The target is an ABM domain-containing protein.

Target sequence: MSTTTPVAVVVRVEIEQARIPTFLEVGLSVALELASQVMKIDVEGSRAEPGCLRFDLLRDSQTPNAFVFYEVYKDADAVAFHKEQPHYKSWADFKAQGGVLSQTAYKMDAIDFAV

Starting minibinder sequence: NKKKEKEIQKDVEKLAKMLEKSSDPKTRKKFLNAVLEFIKKHKVSVQMAIYLIAYNKLKGPVPKKALKAAVKGDEKEFYKELQ

The two are predicted to dock like this:
């Protein structure tokens, strides 16, 4: 049985949103739904990876365009495998196409971990 | 290219109608997939695509100068023309 500590990553994402008042309601709605659909593809694909122990999608309850991925992998090789998958690349493409305002990733050490 | 401009306008009109009729999860998913395909087809940014759809839903046909800017990838001019 492996004794390696899992790799945990927290990724905070802010989705780009319309800034012109006339289009704010429609623009924000479509942007969030589109981003959510692409993010859910990443979630579903990631959960099917043999080395992915957890992949959660959370939404900030006070910042409507902010989301968090909580990701746990069994080791660094599993992280590398994740980054080669079509669902990872699909999310990367959405970011490259201007769908994301900002993204910040935090590598985490497991101090008290229940997976 | 006026041909690409007409294609964008035609596709945007279809997307705006799909958005209006997407009241259940299945039809909403089809709309969102069509938006992703539109972005790839016309090589526009996510934000350009969203503004094109929103403009057509709220105001009608997209101004020709905005369509021209979208074909050129000129985002500054594109947003200016949607004011």
């Amino acid at each position: 049985m492996s004794t390696t500590t899992p790799v945990a990553v927290v990724v905070r994402v802010e989705i780009e949103q319309a800034r012109i008042p006339t289009f704010l309601e429609v623009g924000l709605s479509v942007a969030l739904e589109l981003a959510s659909q692409v993010m859910k593809i990443d979630v579903e694909g990631s959960r099917a990876e043999p080395g992915c122990l957890r992949f959660d999608l959370l939404r900030d309850s006070q910042t409507p365009n902010a989301f968090v991925f909580y990701e746990v992998y069994k080791d660094a090789d599993a992280v590398a495998f994740h980054k080669e998958q079509p669902h990872y690349k699909s999310w990367a493409d959405f970011k490259a196409q201007g769908g994301v305002l900002s993204q910040t990733a935090y590598k985490m050490d497991a101090i008290d971990f229940a997976v | 290219n006026k041909k690409k401009e007409k294609e964008i306008q035609k596709d945007v009109e279809k997307l705006a109608k799909m958005l209006e009729k997407s009241s259940d999860p299945k039809t909403r998913k089809k709309f969102l997939n069509a938006v992703l395909e539109f972005i790839k087809k016309h090589k526009v940014s996510v934000q350009m695509a969203i503004y094109l759809i929103a403009y057509n839903k709220l105001k009608g046909p997209v101004p020709k100068k905005a369509l021209k800017a979208a074909v050129k990838g000129d985002e500054k001019e594109f947003y200016k023309e949607l004011q």

All structures and binding effects described here are computed predictions, and none has been measured.

V35I+I50M+A54W lowers the predicted affinity of the starting binder, which remains the template. All three mutations enlarge helical side chains. Ile35 meets target Leu34 as valine did, while Met50 trades target Gly27 for Val30. Trp54 reaches target Leu24 and Val30 but leaves Phe23, and binder Lys57 and Leu58 lose target Val26. The added bulk may keep helix 3 from lying close against the target.

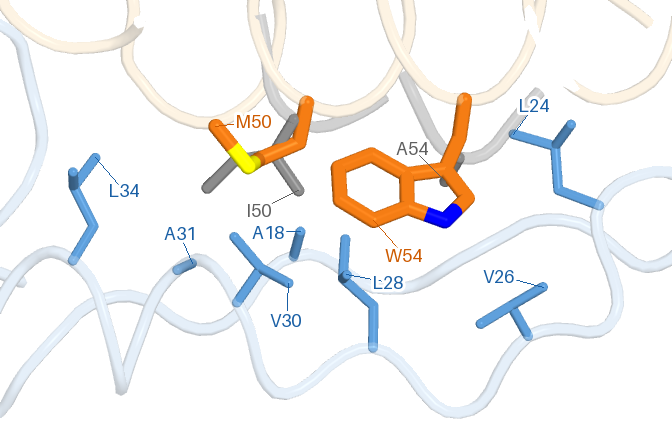
A54W and I50M near target Leu24, Val26, Val30 and Ala31, with old side chains in gray, new ones in orange and target residues in blue. Only one of the repeated predictions is pictured each time, with dashes for its possible hydrogen bonds; the text goes by what most predictions agree on, which may be fewer bonds.

R28Q+E37K has a positive predicted effect and becomes the template. In binder helix 2, Arg28 formed a salt bridge with target Glu33, whereas the shorter, neutral Gln28 hydrogen-bonds to target Gln37. Binder position 37 makes no lasting contact with either side chain. Elsewhere, binder Gln47 gains hydrogen bonds to the target backbone at Ile15 and Gly98. The pairing of amides may help, but its effect cannot be separated from the charge reversal.

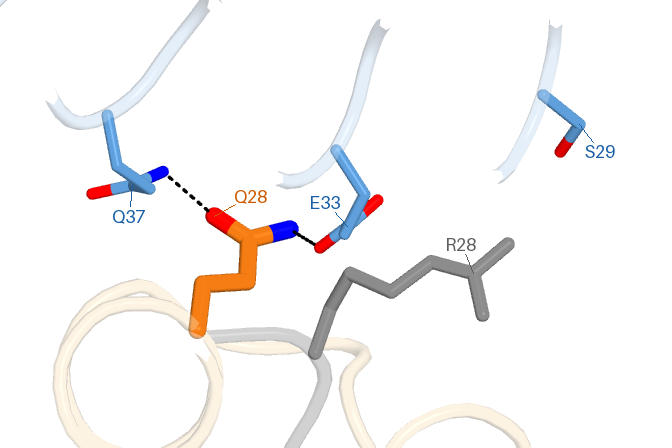
R28Q beside target Ser29, Glu33 and Gln37.

With Q47L+I53Y+A54Y, predicted affinity falls sharply, and the binder can no longer be placed reliably. Leucine cannot make the side-chain hydrogen bonds of Gln47, and the tyrosines replace smaller helix 3 residues that lay against target Val30 and Val26. Crowding is plausible, since the mutant carrying tryptophan at position 54 also fared poorly.

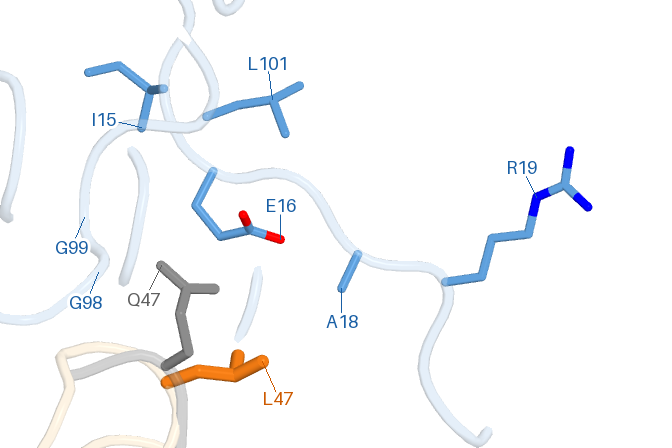
Q47L among target Ile15, Glu16, Gly98 and Leu101.

V35F+Y51K is predicted to bind much more weakly and yields no dependable model of the complex. Binder Val35 rested on target Leu34, where a phenyl ring may not fit. Binder Tyr51 covered target Arg19, Ile20 and Phe23 while hydrogen-bonding to Glu16 and the Gln17 backbone. Lysine replaces that broad ring with a flexible, charged chain, probably a poor match for the nonpolar part of this patch.

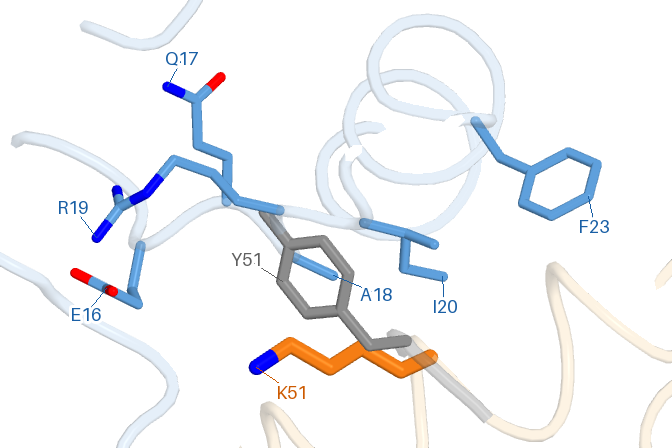
Y51K at the target segment from Glu16 to Ile20, with Phe23 nearby.

I50V+A66V leaves predicted affinity essentially unchanged, and the template is retained. The smaller Val50 keeps target Gly27 and Ala31 but gives up Val30 and Leu34, while binder position 66 stays off the interface. The hydrogen bond between binder Gln28 and target Gln37 also disappears, so it does not seem indispensable.

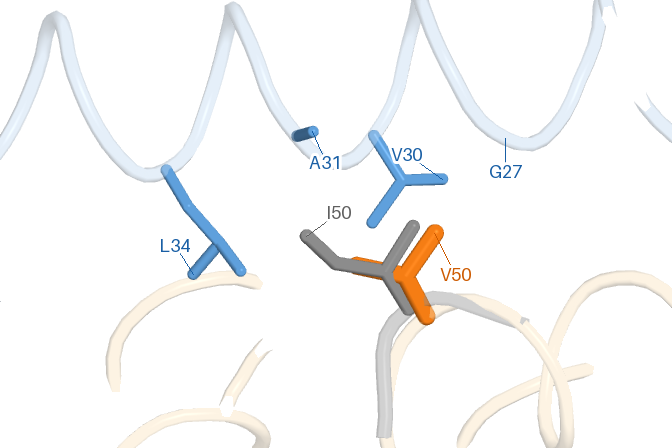
I50V facing target Gly27, Val30, Ala31 and Leu34.

The predicted effect of Q28F+Q83R is negative. Phe28 cannot hydrogen-bond to target Gln37 and lies against the charged Glu33 instead. At the binder's C terminus, Arg83 loses the contact that glutamine made with target Ile20. The whole binder shifts position, making it hard to assign the loss to either site.

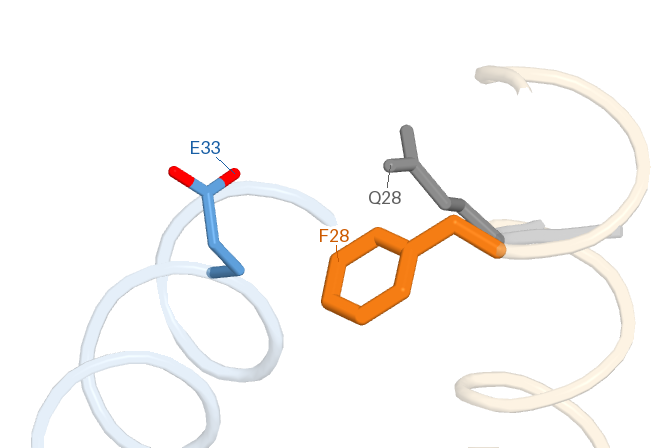
Q28F near target Glu33, with the previous binder superposed on the new pose.

Q47M+Q83N makes no appreciable difference to predicted binding and is not carried forward. Met47 gives up hydrogen bonds to the target backbone and instead lies along target Glu16, Gln17 and Ala18. The shorter Asn83 only grazes target Ile20. Nonpolar contact at position 47 may compensate for the lost polar bonds.

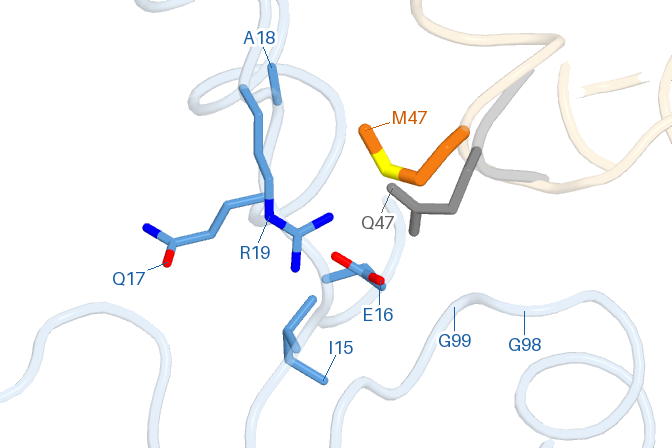
Q47M between the target's Ile15 to Arg19 segment and Gly98 and Gly99.

Predicted affinity decreases with L32M+L36F+Q83F, although the new side chains reach additional target residues. Met32 exchanges target Val38 for Ile41. Phe36 meets target Val38 and Phe94, where leucine only brushed Gln97, and Phe83 adds target Phe23 to Ile20. Meanwhile, binder Phe31 loses target Leu34, and binder Gln47 loses its bonds to the Ile15 and Gly98 backbone. The larger groups may gain their contacts at the expense of the existing fit.

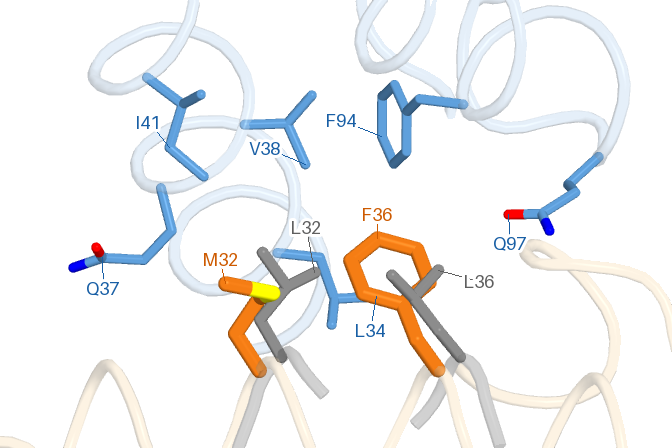
L32M and L36F near target Leu34, Gln37, Val38, Ile41 and Phe94.

I50V+K57L is predicted to bind far more tightly and replaces the template. Val50 sits on target Gly27, Val30 and Ala31, releasing Leu34. Leu57 contacts target Val26 as lysine did, but offers this nonpolar residue a fully nonpolar partner. Binder Tyr51 also gains target Ala18 and a hydrogen bond to the Ile20 backbone. Because I50V was neutral alongside A66V, K57L is the likelier source of the gain, although it is not tested alone.

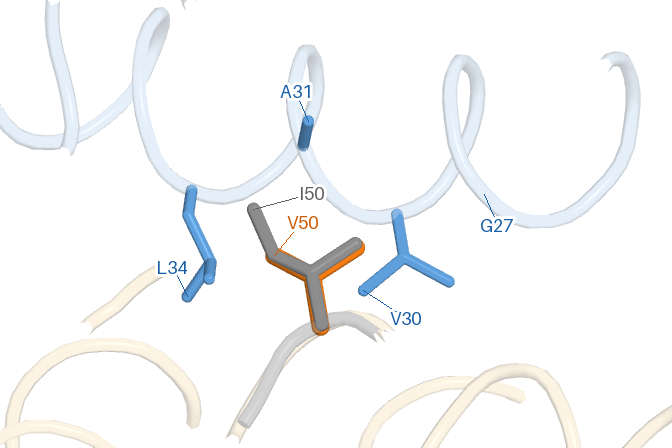
I50V against target Gly27, Val30, Ala31 and Leu34.

Y51L+I53E has a strongly negative predicted effect. Leu51 still touches target Ala18, Ile20 and Phe23, but lacks the tyrosine's hydrogen bonds to the backbone of Arg19 and Ile20. Glu53 puts a carboxylate against target Val30, where isoleucine supplied hydrocarbon. Both the lost bonds and the cost of shielding a charge from water could contribute.

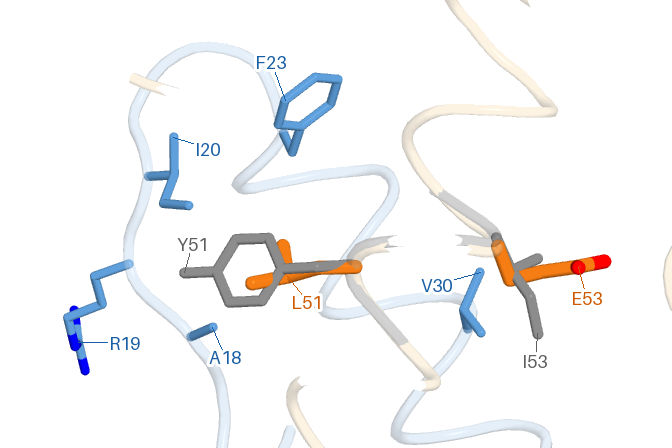
Y51L and I53E near target Ala18, Arg19, Ile20, Phe23 and Val30.

For Y55M+Y79F, the prediction is much weaker binding. Met55 retains contact with target Phe23, and Phe79 in binder helix 5 settles against target Arg19 and Ile20, where tyrosine only skimmed Ile20. The contacts do not explain so large a drop, though the lost aromatic pairing with Phe23 may matter.

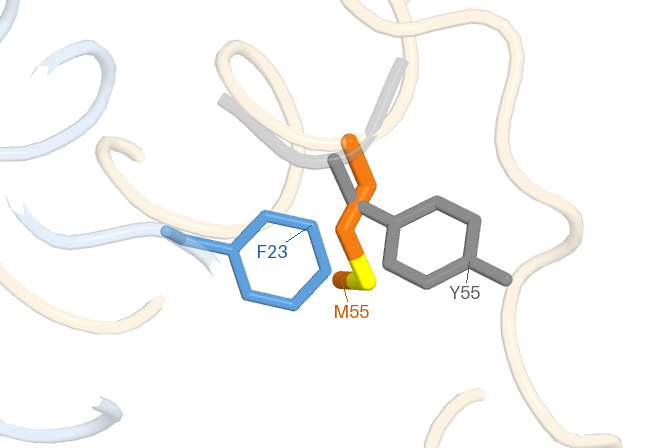
Y55M beside target Phe23.

K29R+L57I+L58V increases predicted affinity and is adopted as the template. Binder Lys29 scarcely reached target Gln37, but Arg29 hydrogen-bonds to it, lies against Ile41 and forms a salt bridge with Glu44. The long chain and guanidinium group of arginine suit this mix of nonpolar and polar partners. Ile57 stays on target Val26, while Val58 keeps Phe23 and moves from Thr22 to Val26. Binder Ser22 also gains a hydrogen bond to target Glu33. Arg29 makes the most visible change, but the mutations share the credit.

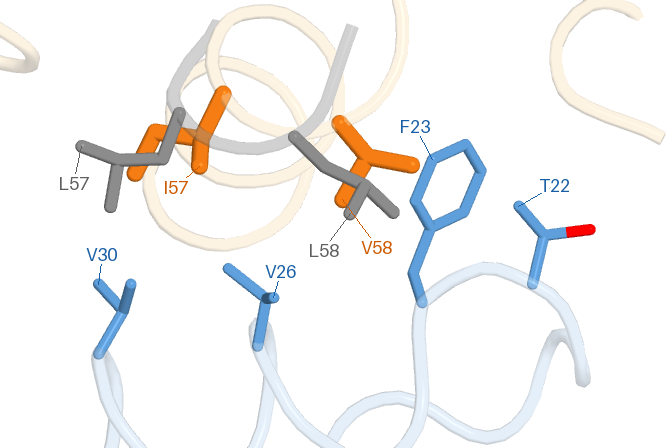
L58V and L57I near target Thr22, Phe23, Val26 and Val30.

Q28R+R29K+Q47M is predicted to bind more weakly. Arg28 restores the salt bridge to target Glu33 but leaves Gln37, and Lys29 loses the arginine's links to target Ile41 and Glu44 and its hydrogen bond to Gln37. Met47 again lies along target Glu16 to Ala18. Since methionine was tolerated there earlier, the helix 2 reversions are the more probable cause.

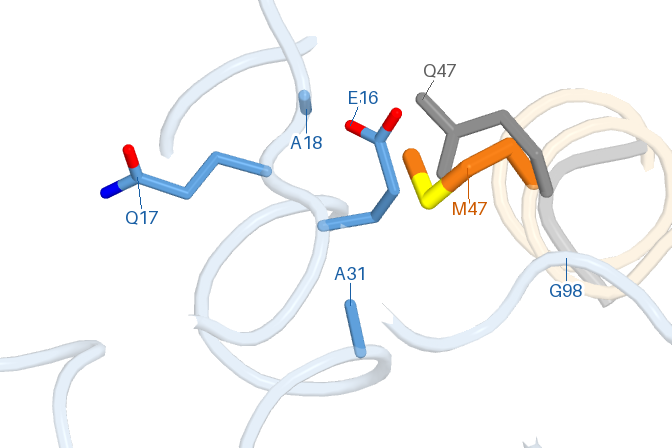
Q47M near target Glu16, Gln17, Ala18 and Gly98.

A large decrease in predicted affinity accompanies F31Y+L82F. Tyr31 keeps the phenylalanine's contacts with target Glu33 and Leu34, with no hydrogen bond to the target from its added hydroxyl. Phe82 presses on target Ile20 and Phe23, which leucine hardly touched, and binder Gln83 loses Ile20. These modest changes leave the size of the effect unexplained.

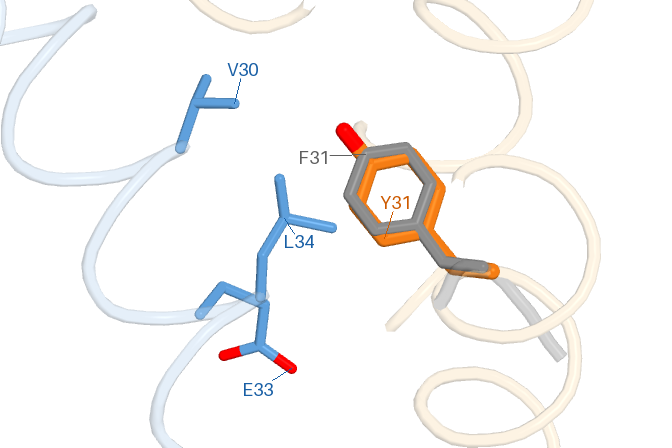
F31Y beside target Val30, Glu33 and Leu34.

L32P+K59R weakens predicted binding. Pro32 keeps target Leu34 and Gln37 but no longer reaches Val38, while Arg59 makes firmer contact with target Phe23 than lysine did. Binder Ser22 and Gln28 lose their hydrogen bonds to the target. Proline lacks a backbone NH and may distort helix 2, which would account for these nearby losses.

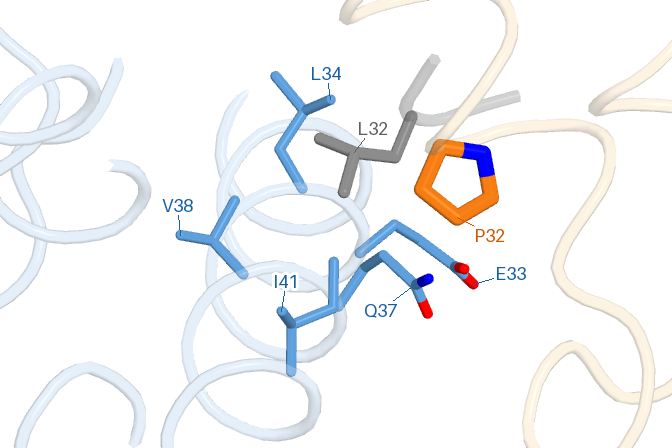
L32P near target Leu34, Gln37 and Val38.

Y55H+Q83F greatly reduces predicted affinity, and the binder's placement becomes uncertain. Histidine is smaller and more polar than the tyrosine that lay on target Phe23, and Phe83 adds bulk where glutamine met target Ile20. Each position also featured in an earlier unfavorable mutant, so either could be responsible.

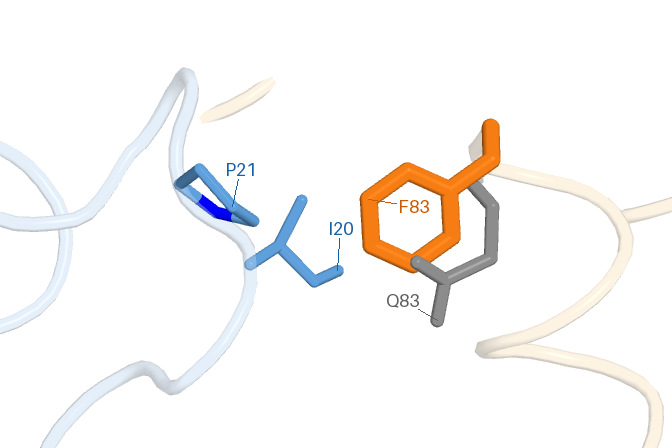
Q83F near target Ile20 and Pro21.

The predicted effect of Q28R+R29S+V50I is strongly negative. Arg28 pairs with target Glu33 and bonds to Gln37 through a backbone group, but Ser29 is too short to maintain the network with target Gln37, Ile41 and Glu44. Ile50 adds target Glu16 to the valine's contacts, while binder Ala54 loses target Phe23. As before, a salt bridge from position 28 does not appear to make up for losing Arg29.

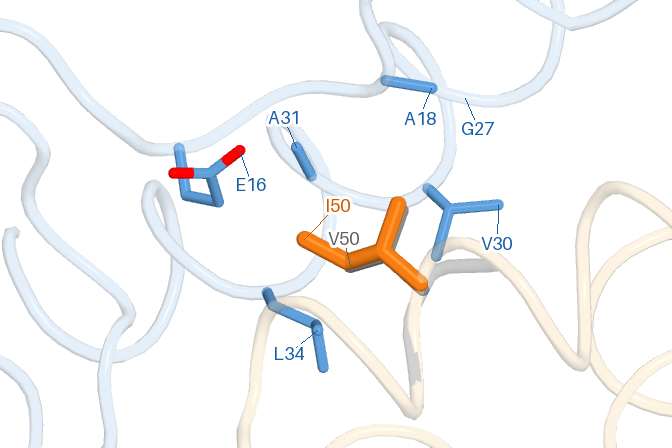
V50I among target Glu16, Gly27, Val30 and Ala31.

Q47R+V58I is predicted to bind far more weakly. Arg47 forms a salt bridge with target Glu16 in place of the glutamine's hydrogen bond to the Gln17 backbone. Ile58 keeps target Phe23 and Val26 and adds Thr22. The contacts offer no clear reason for the drop, although arginine may be costly to confine beside this loop.

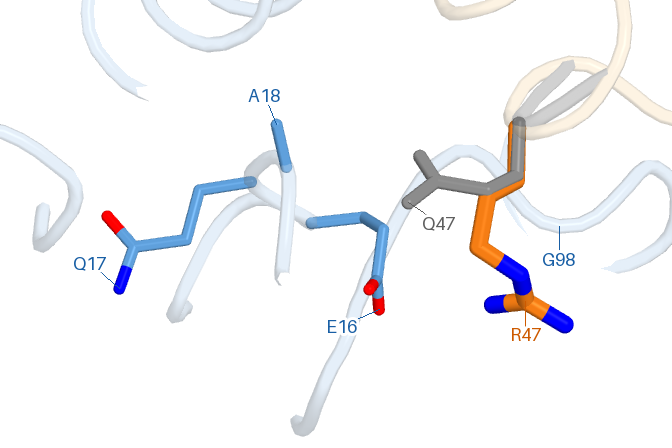
Q47R near target Glu16, Gln17, Ala18 and Gly98.

With Q28E+V50F+Y51M, predicted affinity drops steeply and no credible binding geometry emerges. Glu28 brings a negative charge near target Glu33. Phe50 puts a ring where valine fitted closely over target Gly27, Val30 and Ala31, and Met51 removes the tyrosine that hydrogen-bonded to the target backbone. Repulsion, crowding and lost bonds are all plausible.

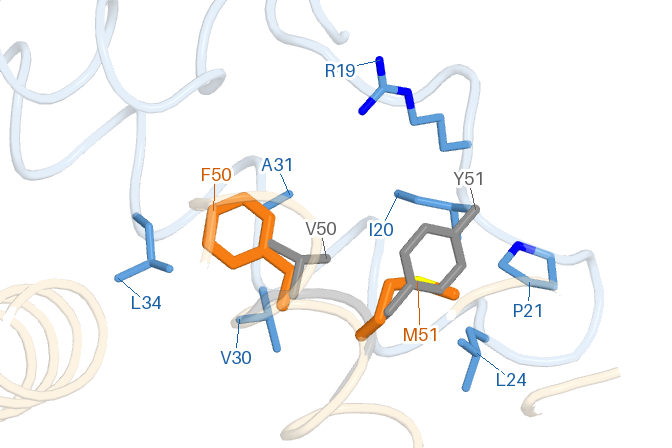
V50F and Y51M near target Arg19, Ile20, Val30 and Ala31.

The best design overall is the template established by K29R+L57I+L58V. It differs from the start by R28Q+K29R+E37K+I50V+K57I+L58V, is predicted to bind far more tightly, and has a confidently modelled interface.

Final sequence: NKKKEKEIQKDVEKLAKMLEKSSDPKTQRKFLNAVLKFIKKHKVSVQMAVYLIAYNIVKGPVPKKALKAAVKGDEKEFYKELQ

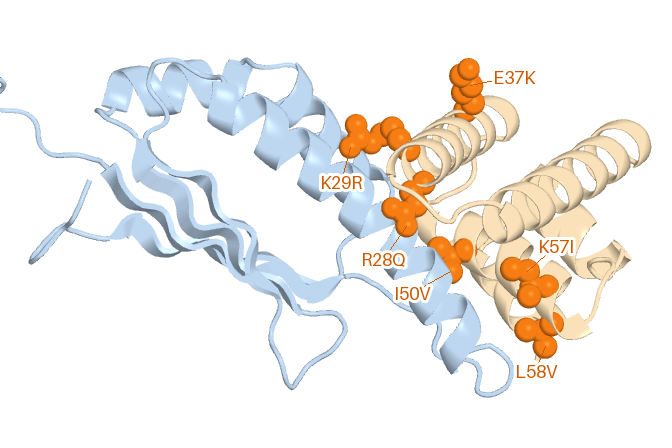
The final complex, with the target in pale blue, the binder in pale orange and side chains that differ from the start as orange spheres.

The predictions favor a binder whose helix 3 presents compact nonpolar side chains to target Phe23, Val26, Gly27, Val30 and Ala31: Val50, Ile53, Ala54, isoleucine or leucine at 57, and Val58. They also favor keeping binder Tyr51, which combines a ring with hydrogen bonds to the target backbone at Arg19 and Ile20, and binder Tyr55 against target Phe23. Binder Val46, never varied, meets target Phe94 and Gln97 to Gly99, while position 47 accommodates glutamine and apparently methionine.

On helix 2, the preferred arrangement has Phe31, Leu32 and Val35 around target Leu34, a neutral Gln28 near target Glu33 and Gln37, and Arg29 extending to target Gln37, Ile41 and Glu44. Because mutations always came in groups, these individual preferences are inferences. The predictions argue against large residues at binder positions 50 and 54, charge against the target's nonpolar patch, proline within helix 2, replacement of Tyr51 or Tyr55, and aromatic bulk added at the C terminus. Additional contacts or salt bridges do not by themselves ensure tighter predicted binding.